Client: The target is large ribosomal subunit protein bL21 from the PVC group.

Target sequence: MYAVVVDGAKQLRVAEGDAVRIDQLGLKPGEKVTFDKVLLIGEGEQVKVGTPTVKGAKVEGEVVREIKDDKTYAFTYRRRKASSKGIRGHRQRHTVVKITTVKA

Starting nanobody: EVQLVESGGGLVQPGGSLRLSCAASGRIDNILLMAWYRQAPGKGRELVAGILFNGGTYYADSVKGRFTISRDNAKNTLYLQMNSLRPEDTAVYYCAAWQLPSESGFRDAGEVKIYWGQGTLVTVSS

Predicted complex (target, then binder):
């Protein structure tokens, strides 16, 4: 069973046991996170689509820690003229949440 | 990466029909859902109909039995056949595509990307 949930301006596919990155910061390890807006629930070939959210769906997780994403320069392979100086990747901070509950 | 272009909107009388089209282009792999949404003046955007990667379809209760979603995979085009139109169906209709992340397995991010077209206006008035 998986869900698509809203996290800020993004949508995340999550399942129980997944470690997912969310944008919210300032959360403490062990803190519970509830995903208020569940857009879709899938299990096998059955899918519930929200209008706008799936009623009765429950998606929860537990905060693991904050991380800094390594914004690799893999896509900064230089534009030959403008990039003799290189284009710097952006590092963003995220909270890692372990998904503990996905219920339709 | 996914571009969506809607067409087929217009003015129609109650009880009439329209067929909307949405041409998809760009990187269109790993699409979980293609869908039609609509937004009436002063209201939020609502899901009208969707077609899943496995062919399953969904319809909002308000359009069930009147609207038919379909997909032409050879043309990468999504359709919405709208019959028995009512004034309440007046809205800007948006095509959307929900793209799943790559299947490379051990990724941290399960971010779903939702791409939108620019919309096509449907007006149903007597």
């Amino acid at each position: 069973m998986y869900a698509v949930v809203v996290d800020g301006a993004k949508q995340l596919r999550v399942a129980e046991g997944d470690a997912v990155r969310i944008d919210q910061l300032g959360l403490k390890p062990g803190e519970k996170v509830t995903f208020d807006k569940v857009l879709l629930i899938g299990e096998g070939e059955q899918v519930k689509v929200g209008t706008p959210t799936v009623k009765g769906a429950k998606v929860e997780g537990e905060v693991v820690r904050e991380i800094k994403d390594d914004k690799t320069y893999a896509f900064t392979y230089r534009r030959r003229k403008a990039s003799s100086k290189g284009i710097r990747g952006h590092r963003q901070r995220h909270t890692v949440v372990k998904i503990t509950t996905v219920k339709a | 990466e996914v571009q969506l272009v809607e067409s087929g909107g217009g003015l129609v009388q109650p009880g009439g029909s329209l067929r909307l089209s949405c041409a998809a282009s760009g990187r269109i792999d790993n699409i979980l859902l293609m869908a039609w949404y609509r937004q009436a003046p002063g209201k939020g955007r609502e899901l009208v109909a969707g077609i899943l990667f496995n062919g399953g379809t969904y319809y909002a209760d308000s359009v069930k039995g009147r609207f038919t979603i379909s997909r032409d995979n050879a043309k990468n085009t999504l359709y919405l056949q709208m019959n028995s139109l009512r004034p309440e169906d007046t809205a800007v209709y948006y095509c959307a595509a929900w793209q799943l992340p790559s299947e490379s397995g051990f990724r941290d991010a399960g971010e779903v990307k939702i791409y939108w077209g620019q919309g096509t206006l449907v007006t149903v008035s007597s």

Consultant: All structures and binding effects here are computed predictions, untested by experiment.

Client: Numbering sequentially along each chain, what do the nanobody changes p.Leu33Phe, p.Asn54Gly and p.Tyr58Ser do to affinity?

Consultant: They raise predicted affinity greatly, making this candidate the current lead. The starting nanobody has no reliable placement on the target. Now Phe33 in CDR1 rests against target Leu40 and Val49, while in CDR2 Gly54 grazes target Glu45 and Ser58 skims target Val47 and Val49. An aromatic ring plausibly suits that hydrophobic patch, and smaller CDR2 residues may make room, but their contributions cannot be separated.

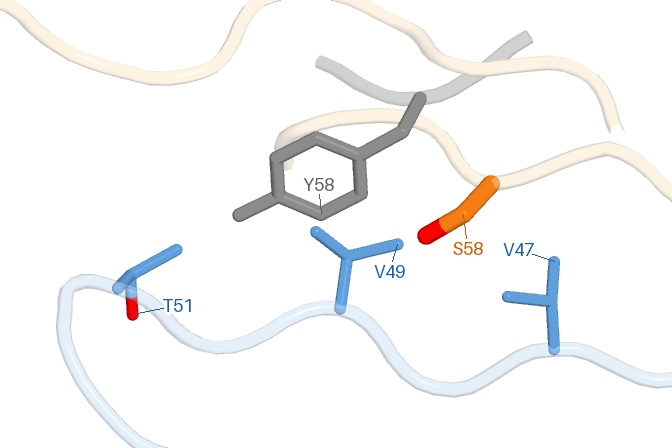
The p.Tyr58Ser change, old side chain gray and new orange, with target Val47, Val49 and Thr51 in blue. Each close-up shows one of several predicted models, with close polar atoms joined by dashes; only those that persist from model to model count as bonds in the text.

Client: Is the candidate with p.Gly54Asp, p.Gly110Trp, p.Val112Thr and p.Ile114Ser predicted to bind more strongly?

Consultant: No, it is predicted to be far weaker, with no dependable placement. In the lead's CDR3, Gly110 and Val112 form backbone-to-backbone hydrogen bonds with target Arg13 and Gln11 respectively. Val112 also nestles among target Val4, Gln11 and Arg13, and Ile114 meets target Gln11. Added bulk and polarity may upset this pairing with a target strand.

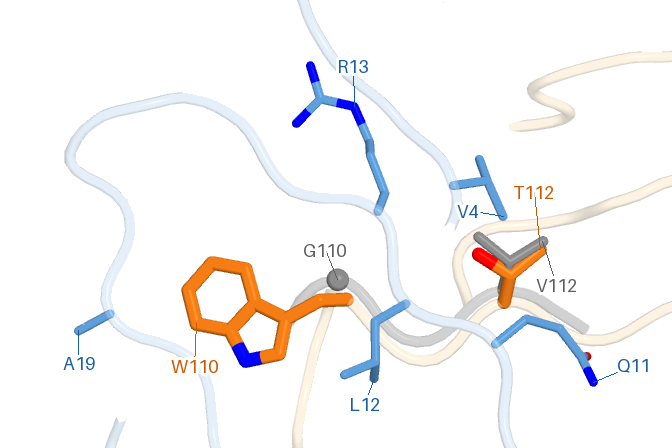
The p.Val112Thr and p.Gly110Trp changes, overlaid on the lead's pose, with target Val4, Gln11 and Arg13.

Client: Would poorer binding be expected with p.Phe33Trp, p.Phe106Trp and p.Glu111Leu?

Consultant: Yes, much weaker binding is predicted, and no convincing complex emerges. In the lead, Glu111 lies against target Lys10, and Phe106 has no lasting partner. Tryptophan may be too large for Phe33's place on target Leu40 and Val49, though that change is not isolated.

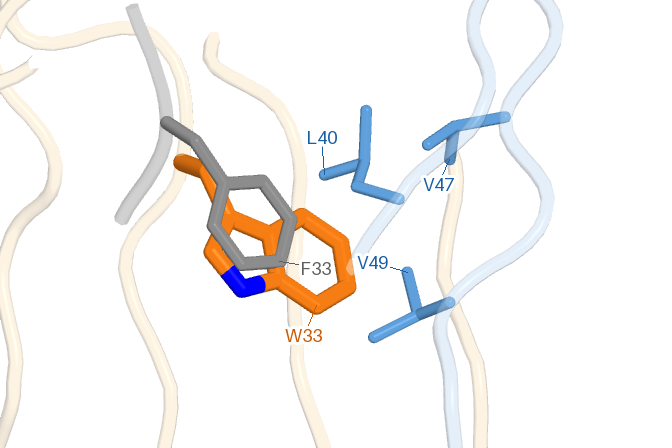
The p.Phe33Trp change with target Leu40, Val47 and Val49.

Client: What do p.Leu100Pro, p.Phe106Ile and p.Val112Leu do to affinity?

Consultant: They lower predicted affinity sharply and leave the placement uncertain. The lead's Leu100 and Val112 both lean on target Arg13. Proline could distort CDR3, while leucine, longer than valine and less inclined to form strands, could disturb the backbone pairing.

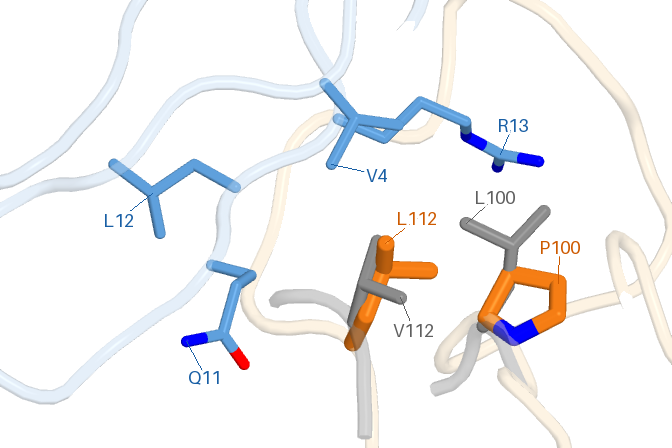
The p.Val112Leu and p.Leu100Pro changes with target Val4, Gln11, Leu12 and Arg13.

Client: Is p.Leu100Pro alone predicted to strengthen binding?

Consultant: No, it is predicted to weaken it. Leu100 lies against target Arg13, whereas Pro100 only brushes it. Binder Ser58 settles onto target Val49, and binder Arg107 is no longer near the like charge of target Arg21, but these shifts do not compensate. Leucine's reach, or its freer backbone, probably matters.

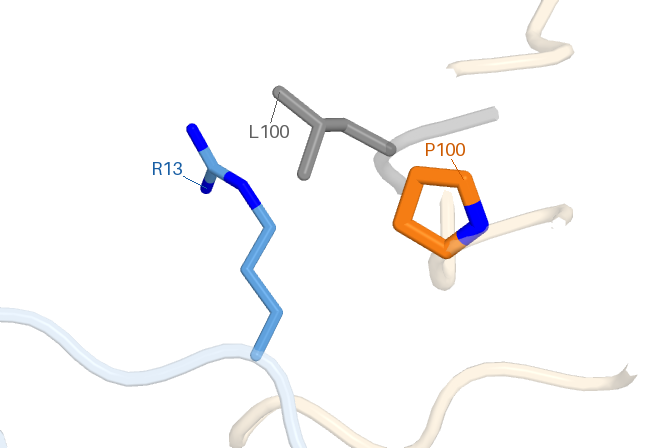
The p.Leu100Pro change with target Arg13.

Client: Would one expect p.Phe33Arg, p.Gly54Tyr and p.Phe106Gln to weaken binding?

Consultant: Yes, far weaker binding is expected, without a reliable binding arrangement. Arginine brings a charge to where Phe33 covers target Leu40 and Val49, and tyrosine adds bulk where Gly54 skirts target Glu45. Either could be costly.

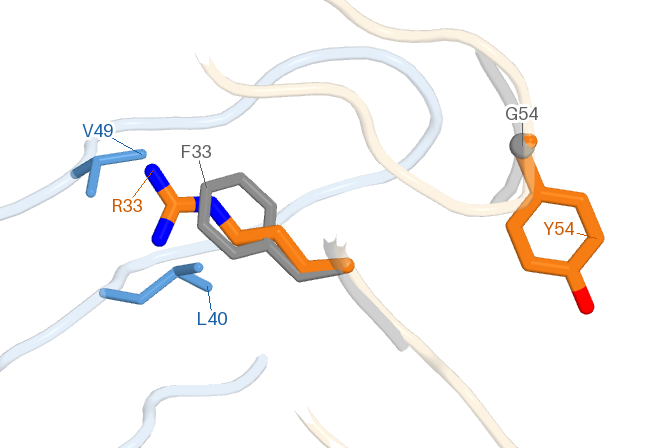
The p.Phe33Arg and p.Gly54Tyr changes, overlaid on the lead's pose, with target Leu40 and Val49.

Client: How do p.Trp98Phe, p.Phe106Tyr and p.Arg107Pro affect affinity?

Consultant: Predicted affinity falls steeply. Phe98 keeps Trp98's partners, target Val4, Leu39 and Leu40. Tyr106 and Pro107 just reach target Ala19, and Arg107's positive charge near target Arg21 is gone. These contacts do not explain the loss, although a smaller ring or a stiffened loop might.

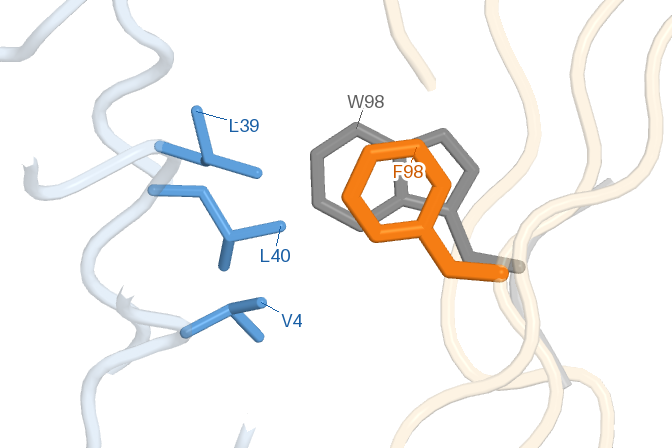
The p.Trp98Phe change with target Val4, Leu39 and Leu40.

Client: Is the p.Glu111Leu candidate predicted to bind more strongly?

Consultant: No, its predicted affinity is comparable, so the change is not kept. Leucine lies against target Lys10 as glutamate does, suggesting that this contact does not need a negative charge.

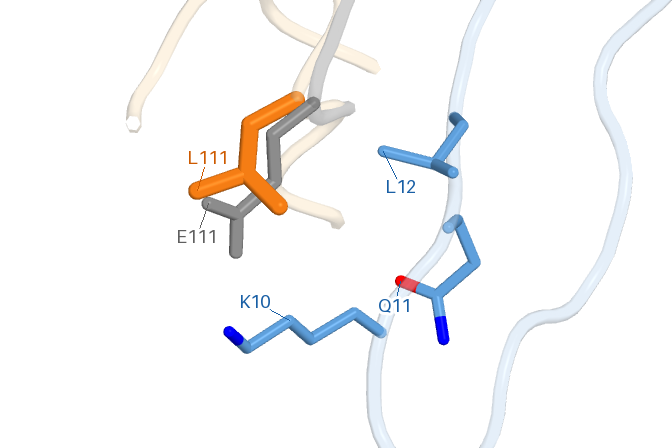
The p.Glu111Leu change with target Lys10, Gln11 and Leu12.

Client: Would the candidate with p.Leu52Pro, p.Phe106Thr and p.Arg107Lys be expected to bind less well than the current lead?

Consultant: Yes, much weaker binding is expected, and its position on the target is unresolved. The lead's Leu52 makes a hydrophobic contact with target Val47. Proline may remove that and bend CDR2, though the CDR3 changes could contribute too.

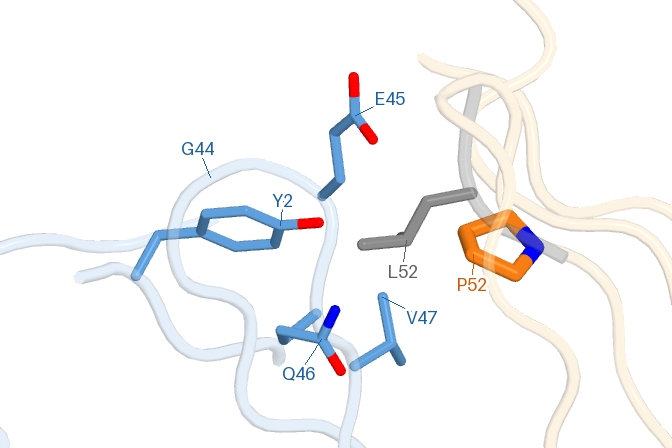
The p.Leu52Pro change with target Tyr2, Glu45 and Val47.

Client: What do p.Trp98Phe, p.Glu111Gly, p.Val112Ile and p.Lys113Tyr do to affinity?

Consultant: They lower it greatly in the prediction, which yields no trustworthy complex. The lead's Lys113 has no stable partner, but Trp98 and Val112 share target Val4. Reshaping both, with a flexible glycine between the backbone-bonded residues, may loosen CDR3.

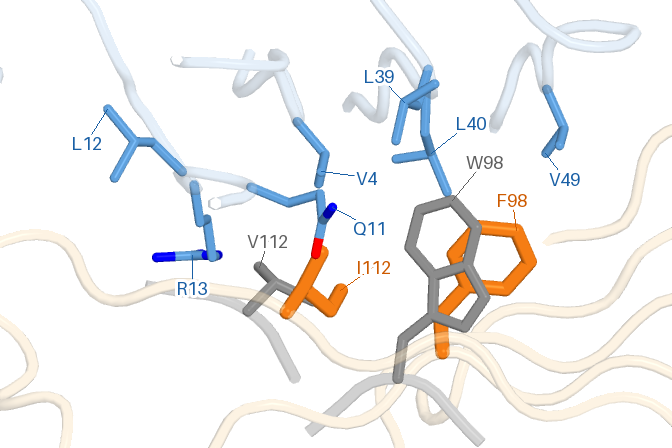
The p.Val112Ile and p.Trp98Phe changes with target Val4, Gln11, Arg13, Leu39 and Leu40.

Client: Is stronger binding predicted with p.Leu52Ile, p.Ser58Trp and p.Glu111Thr?

Consultant: No, it is predicted to be weaker. Ile52 keeps target Val47 and adds Glu45, and Trp58 lies across target Val49 and Thr51. However, Thr111 trades target Lys10 for faint contact with Gln11 and Leu12, binder Leu32 loses target Tyr2, and framework Leu47 loses target Thr51. Local gains may come at the expense of the wider fit.

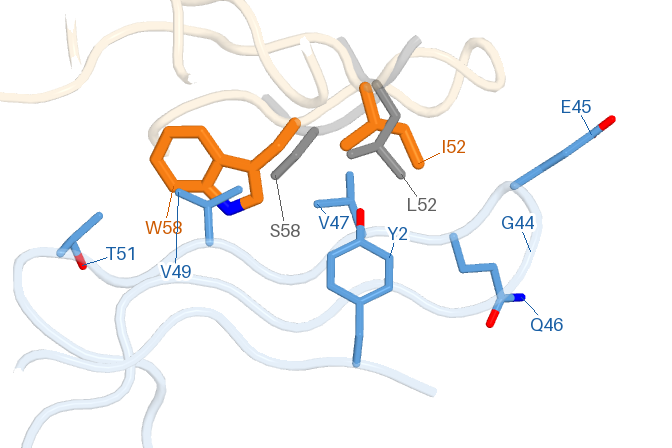
The p.Leu52Ile and p.Ser58Trp changes with target Glu45, Val47, Val49 and Thr51.

Client: Would one expect poorer binding from p.Gly56Lys, p.Glu111Thr, p.Val112Gln and p.Ile114Asn?

Consultant: Yes, a large loss is expected, with no settled placement. Polar amides replace Val112 and Ile114, the hydrophobic side chains against target Gln11, and may be harder to bury. Lysine could also crowd the spot where Gly56 skims target Glu45 and Val47.

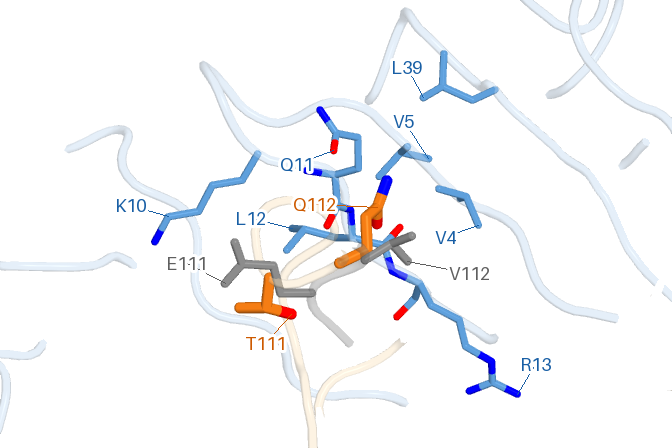
The p.Val112Gln and p.Glu111Thr changes, overlaid on the lead's pose, with target Val4, Lys10, Gln11 and Arg13.

Client: What does p.Phe33Tyr do to affinity?

Consultant: It lowers predicted affinity drastically, and the nanobody no longer finds a clear position. The only addition is a hydroxyl on the ring that meets target Leu40 and Val49. Those side chains cannot hydrogen-bond with it, so the site probably lacks either room or a partner for a polar group.

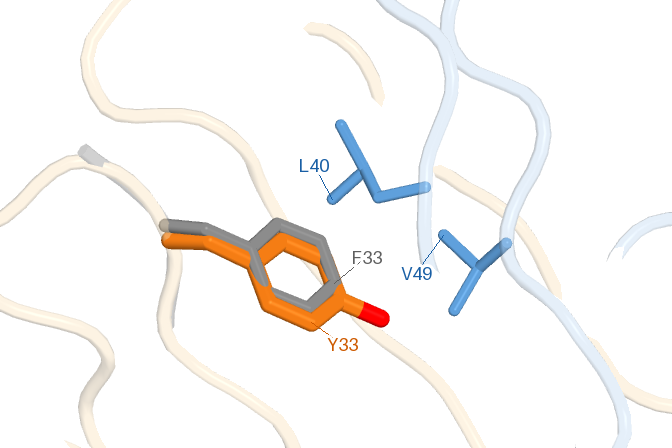
The p.Phe33Tyr change with target Leu40 and Val49.

Client: Is the p.Leu32Phe candidate predicted to bind more strongly?

Consultant: Yes, it is predicted to be stronger and becomes the current lead. Leu32 in CDR1 contacts target Tyr2, whereas Phe32 reaches target Val4 and Arg13. The broad ring plausibly covers both the valine and the arginine's long side chain, reinforcing the patch that binder Val112 holds.

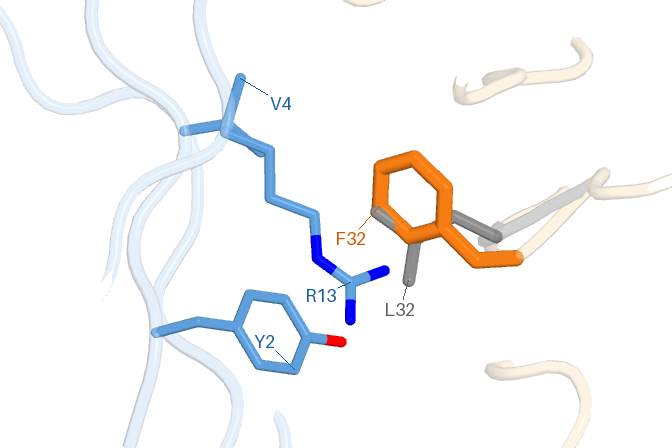
The p.Leu32Phe change with target Tyr2, Val4 and Arg13.

Client: Would weaker binding be expected with p.Phe32Leu, p.Ser58Tyr, p.Asp108Gly and p.Glu111Val?

Consultant: Yes, far weaker binding is predicted. Leu32 retreats from target Val4 and Arg13 to Tyr2, and Val111 leaves target Lys10, only grazing Gln11 and Leu12. Tyr58 gains a hold on target Val49 and Thr51, and Gly108's backbone hydrogen-bonds to target Arg13, which Asp108 hardly reaches. Undoing Phe32 probably explains part of the loss.

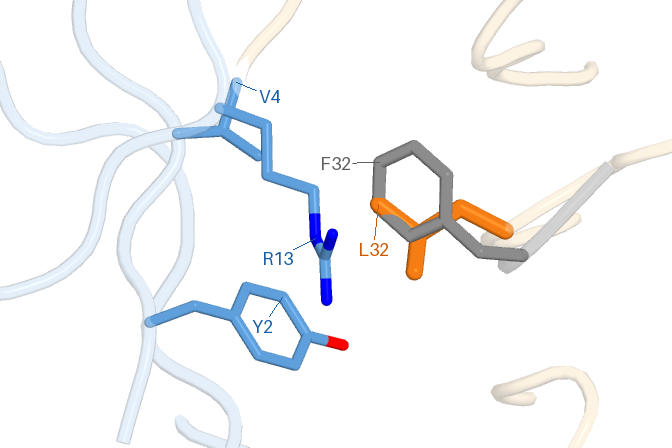
The p.Phe32Leu change with target Tyr2, Val4 and Arg13.

Client: What do p.Ser58Trp, p.Trp98Leu, p.Ala109Tyr and p.Glu111Tyr do to affinity?

Consultant: They cut predicted affinity severely, despite new contacts. Trp58 covers target Val49 and Thr51, and binder position 109 shifts from target Asp18 to Arg21. Tyr111 lies on target Lys10 and Leu12, hydrogen-bonding to target Asp7 and the Arg21 backbone. But Leu98 loses tryptophan's grip on target Val4, Leu39 and Leu40, binder Val112 slips from target Val4 to Leu12, and binder Leu47 leaves target Thr51. Peripheral gains seemingly cannot replace that hydrophobic center.

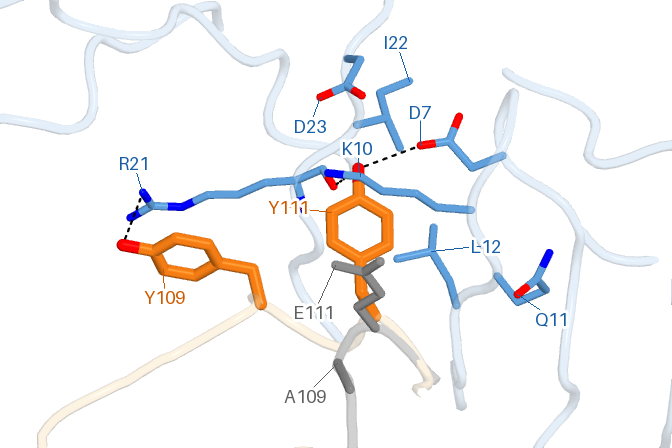
The p.Glu111Tyr and p.Ala109Tyr changes with target Asp7, Lys10, Leu12 and Arg21.

Client: Is the candidate with p.Asp29Phe, p.Pro101Leu, p.Phe106Tyr and p.Glu111Leu predicted to bind more strongly?

Consultant: Yes, its predicted affinity is higher, and it becomes the current lead. Leu111 keeps target Lys10 and adds hydrophobic Leu12. Tyr106 only brushes target Ala19, where the preceding lead's Phe106 rests, and binder positions 29 and 101 have no persistent contact before or after. Since p.Glu111Leu alone makes no meaningful difference in an earlier lead, the contacts do not fully explain the gain.

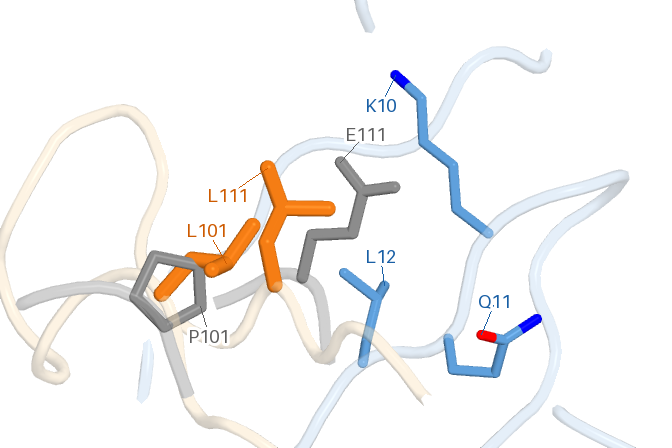
The p.Glu111Leu and p.Pro101Leu changes with target Lys10, Gln11 and Leu12.

Client: Would the p.Gly110Asp candidate be expected to bind less well?

Consultant: Yes, weaker binding is expected. The backbone hydrogen bond with target Arg13 survives, but binder Ile114 loses target Gln11. Glycine may allow a backbone shape that keeps the rest of this stretch seated.

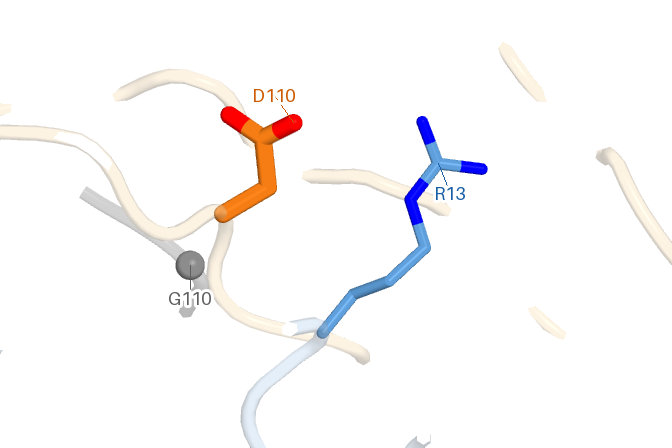
The p.Gly110Asp change with target Arg13.

Client: What does p.Phe32Tyr do to affinity?

Consultant: It lowers predicted affinity greatly. In the current lead, Phe32 touches target Tyr2 as well as Val4 and Arg13, while Tyr32 retains only Arg13. The hydroxyl may push the ring away from the nonpolar part of the site.

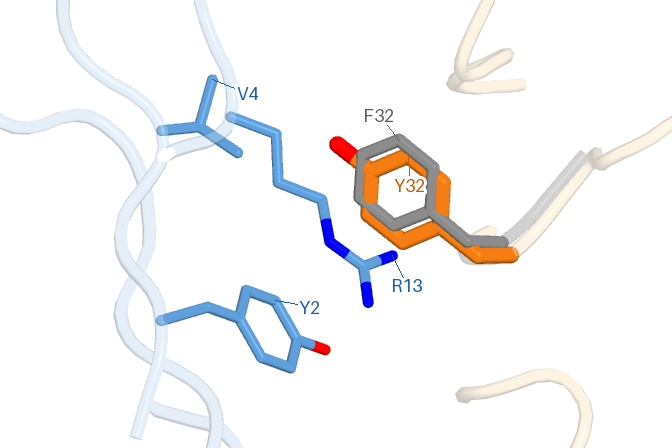
The p.Phe32Tyr change with target Tyr2, Val4 and Arg13.

Client: Which candidate is best overall?

Consultant: The one carrying p.Asp29Phe, p.Leu32Phe, p.Leu33Phe, p.Asn54Gly, p.Tyr58Ser, p.Pro101Leu, p.Phe106Tyr and p.Glu111Leu. It is predicted to bind far better than the starting nanobody, with a confidently modeled interface.

Its sequence: EVQLVESGGGLVQPGGSLRLSCAASGRIFNIFFMAWYRQAPGKGRELVAGILFGGGTSYADSVKGRFTISRDNAKNTLYLQMNSLRPEDTAVYYCAAWQLLSESGYRDAGLVKIYWGQGTLVTVSS

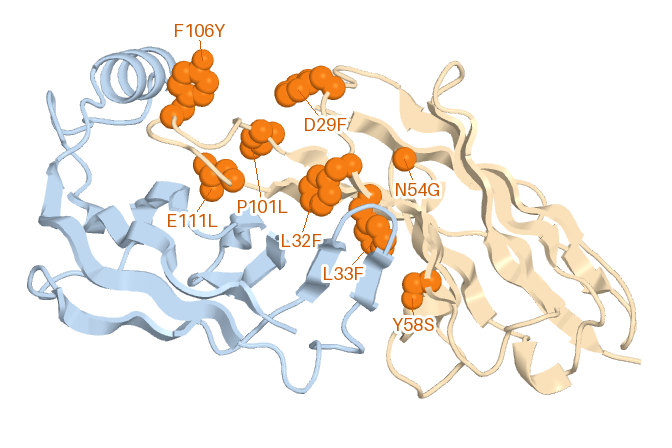
The whole final complex, target pale blue and binder pale orange, with side chains that differ from the start as orange spheres.

Client: What does this target want from a binder?

Consultant: The predictions favor hydrophobic cover for its strands. The clearest preferences are binder Phe32 against target Tyr2, Val4 and Arg13, and binder Phe33 against target Leu40 and Val49. Binder Trp98 spans target Val4, Leu39 and Leu40, though no candidate isolates its contribution. Leucines extend the surface: Leu47 on target Val49 and Thr51, Leu52 on target Val47, and Leu100 on target Arg13.

They also favor CDR3 backbone pairing with target Gln11 and Arg13, through a flexible Gly110 and a compact Val112, supported by nonpolar Ile114. Binder position 111 accepts glutamate or leucine. Binder Arg107 forms a salt bridge with target Asp69 but sits near target Arg21, so its net value is unclear.

Single changes argue against tyrosine at binder positions 32 and 33, proline at 100 and aspartate at 110. Combined changes suggest, less firmly, avoiding large aromatics at 58, replacements for Trp98 or Val112, and extra edge contacts that cost the central hydrophobic fit.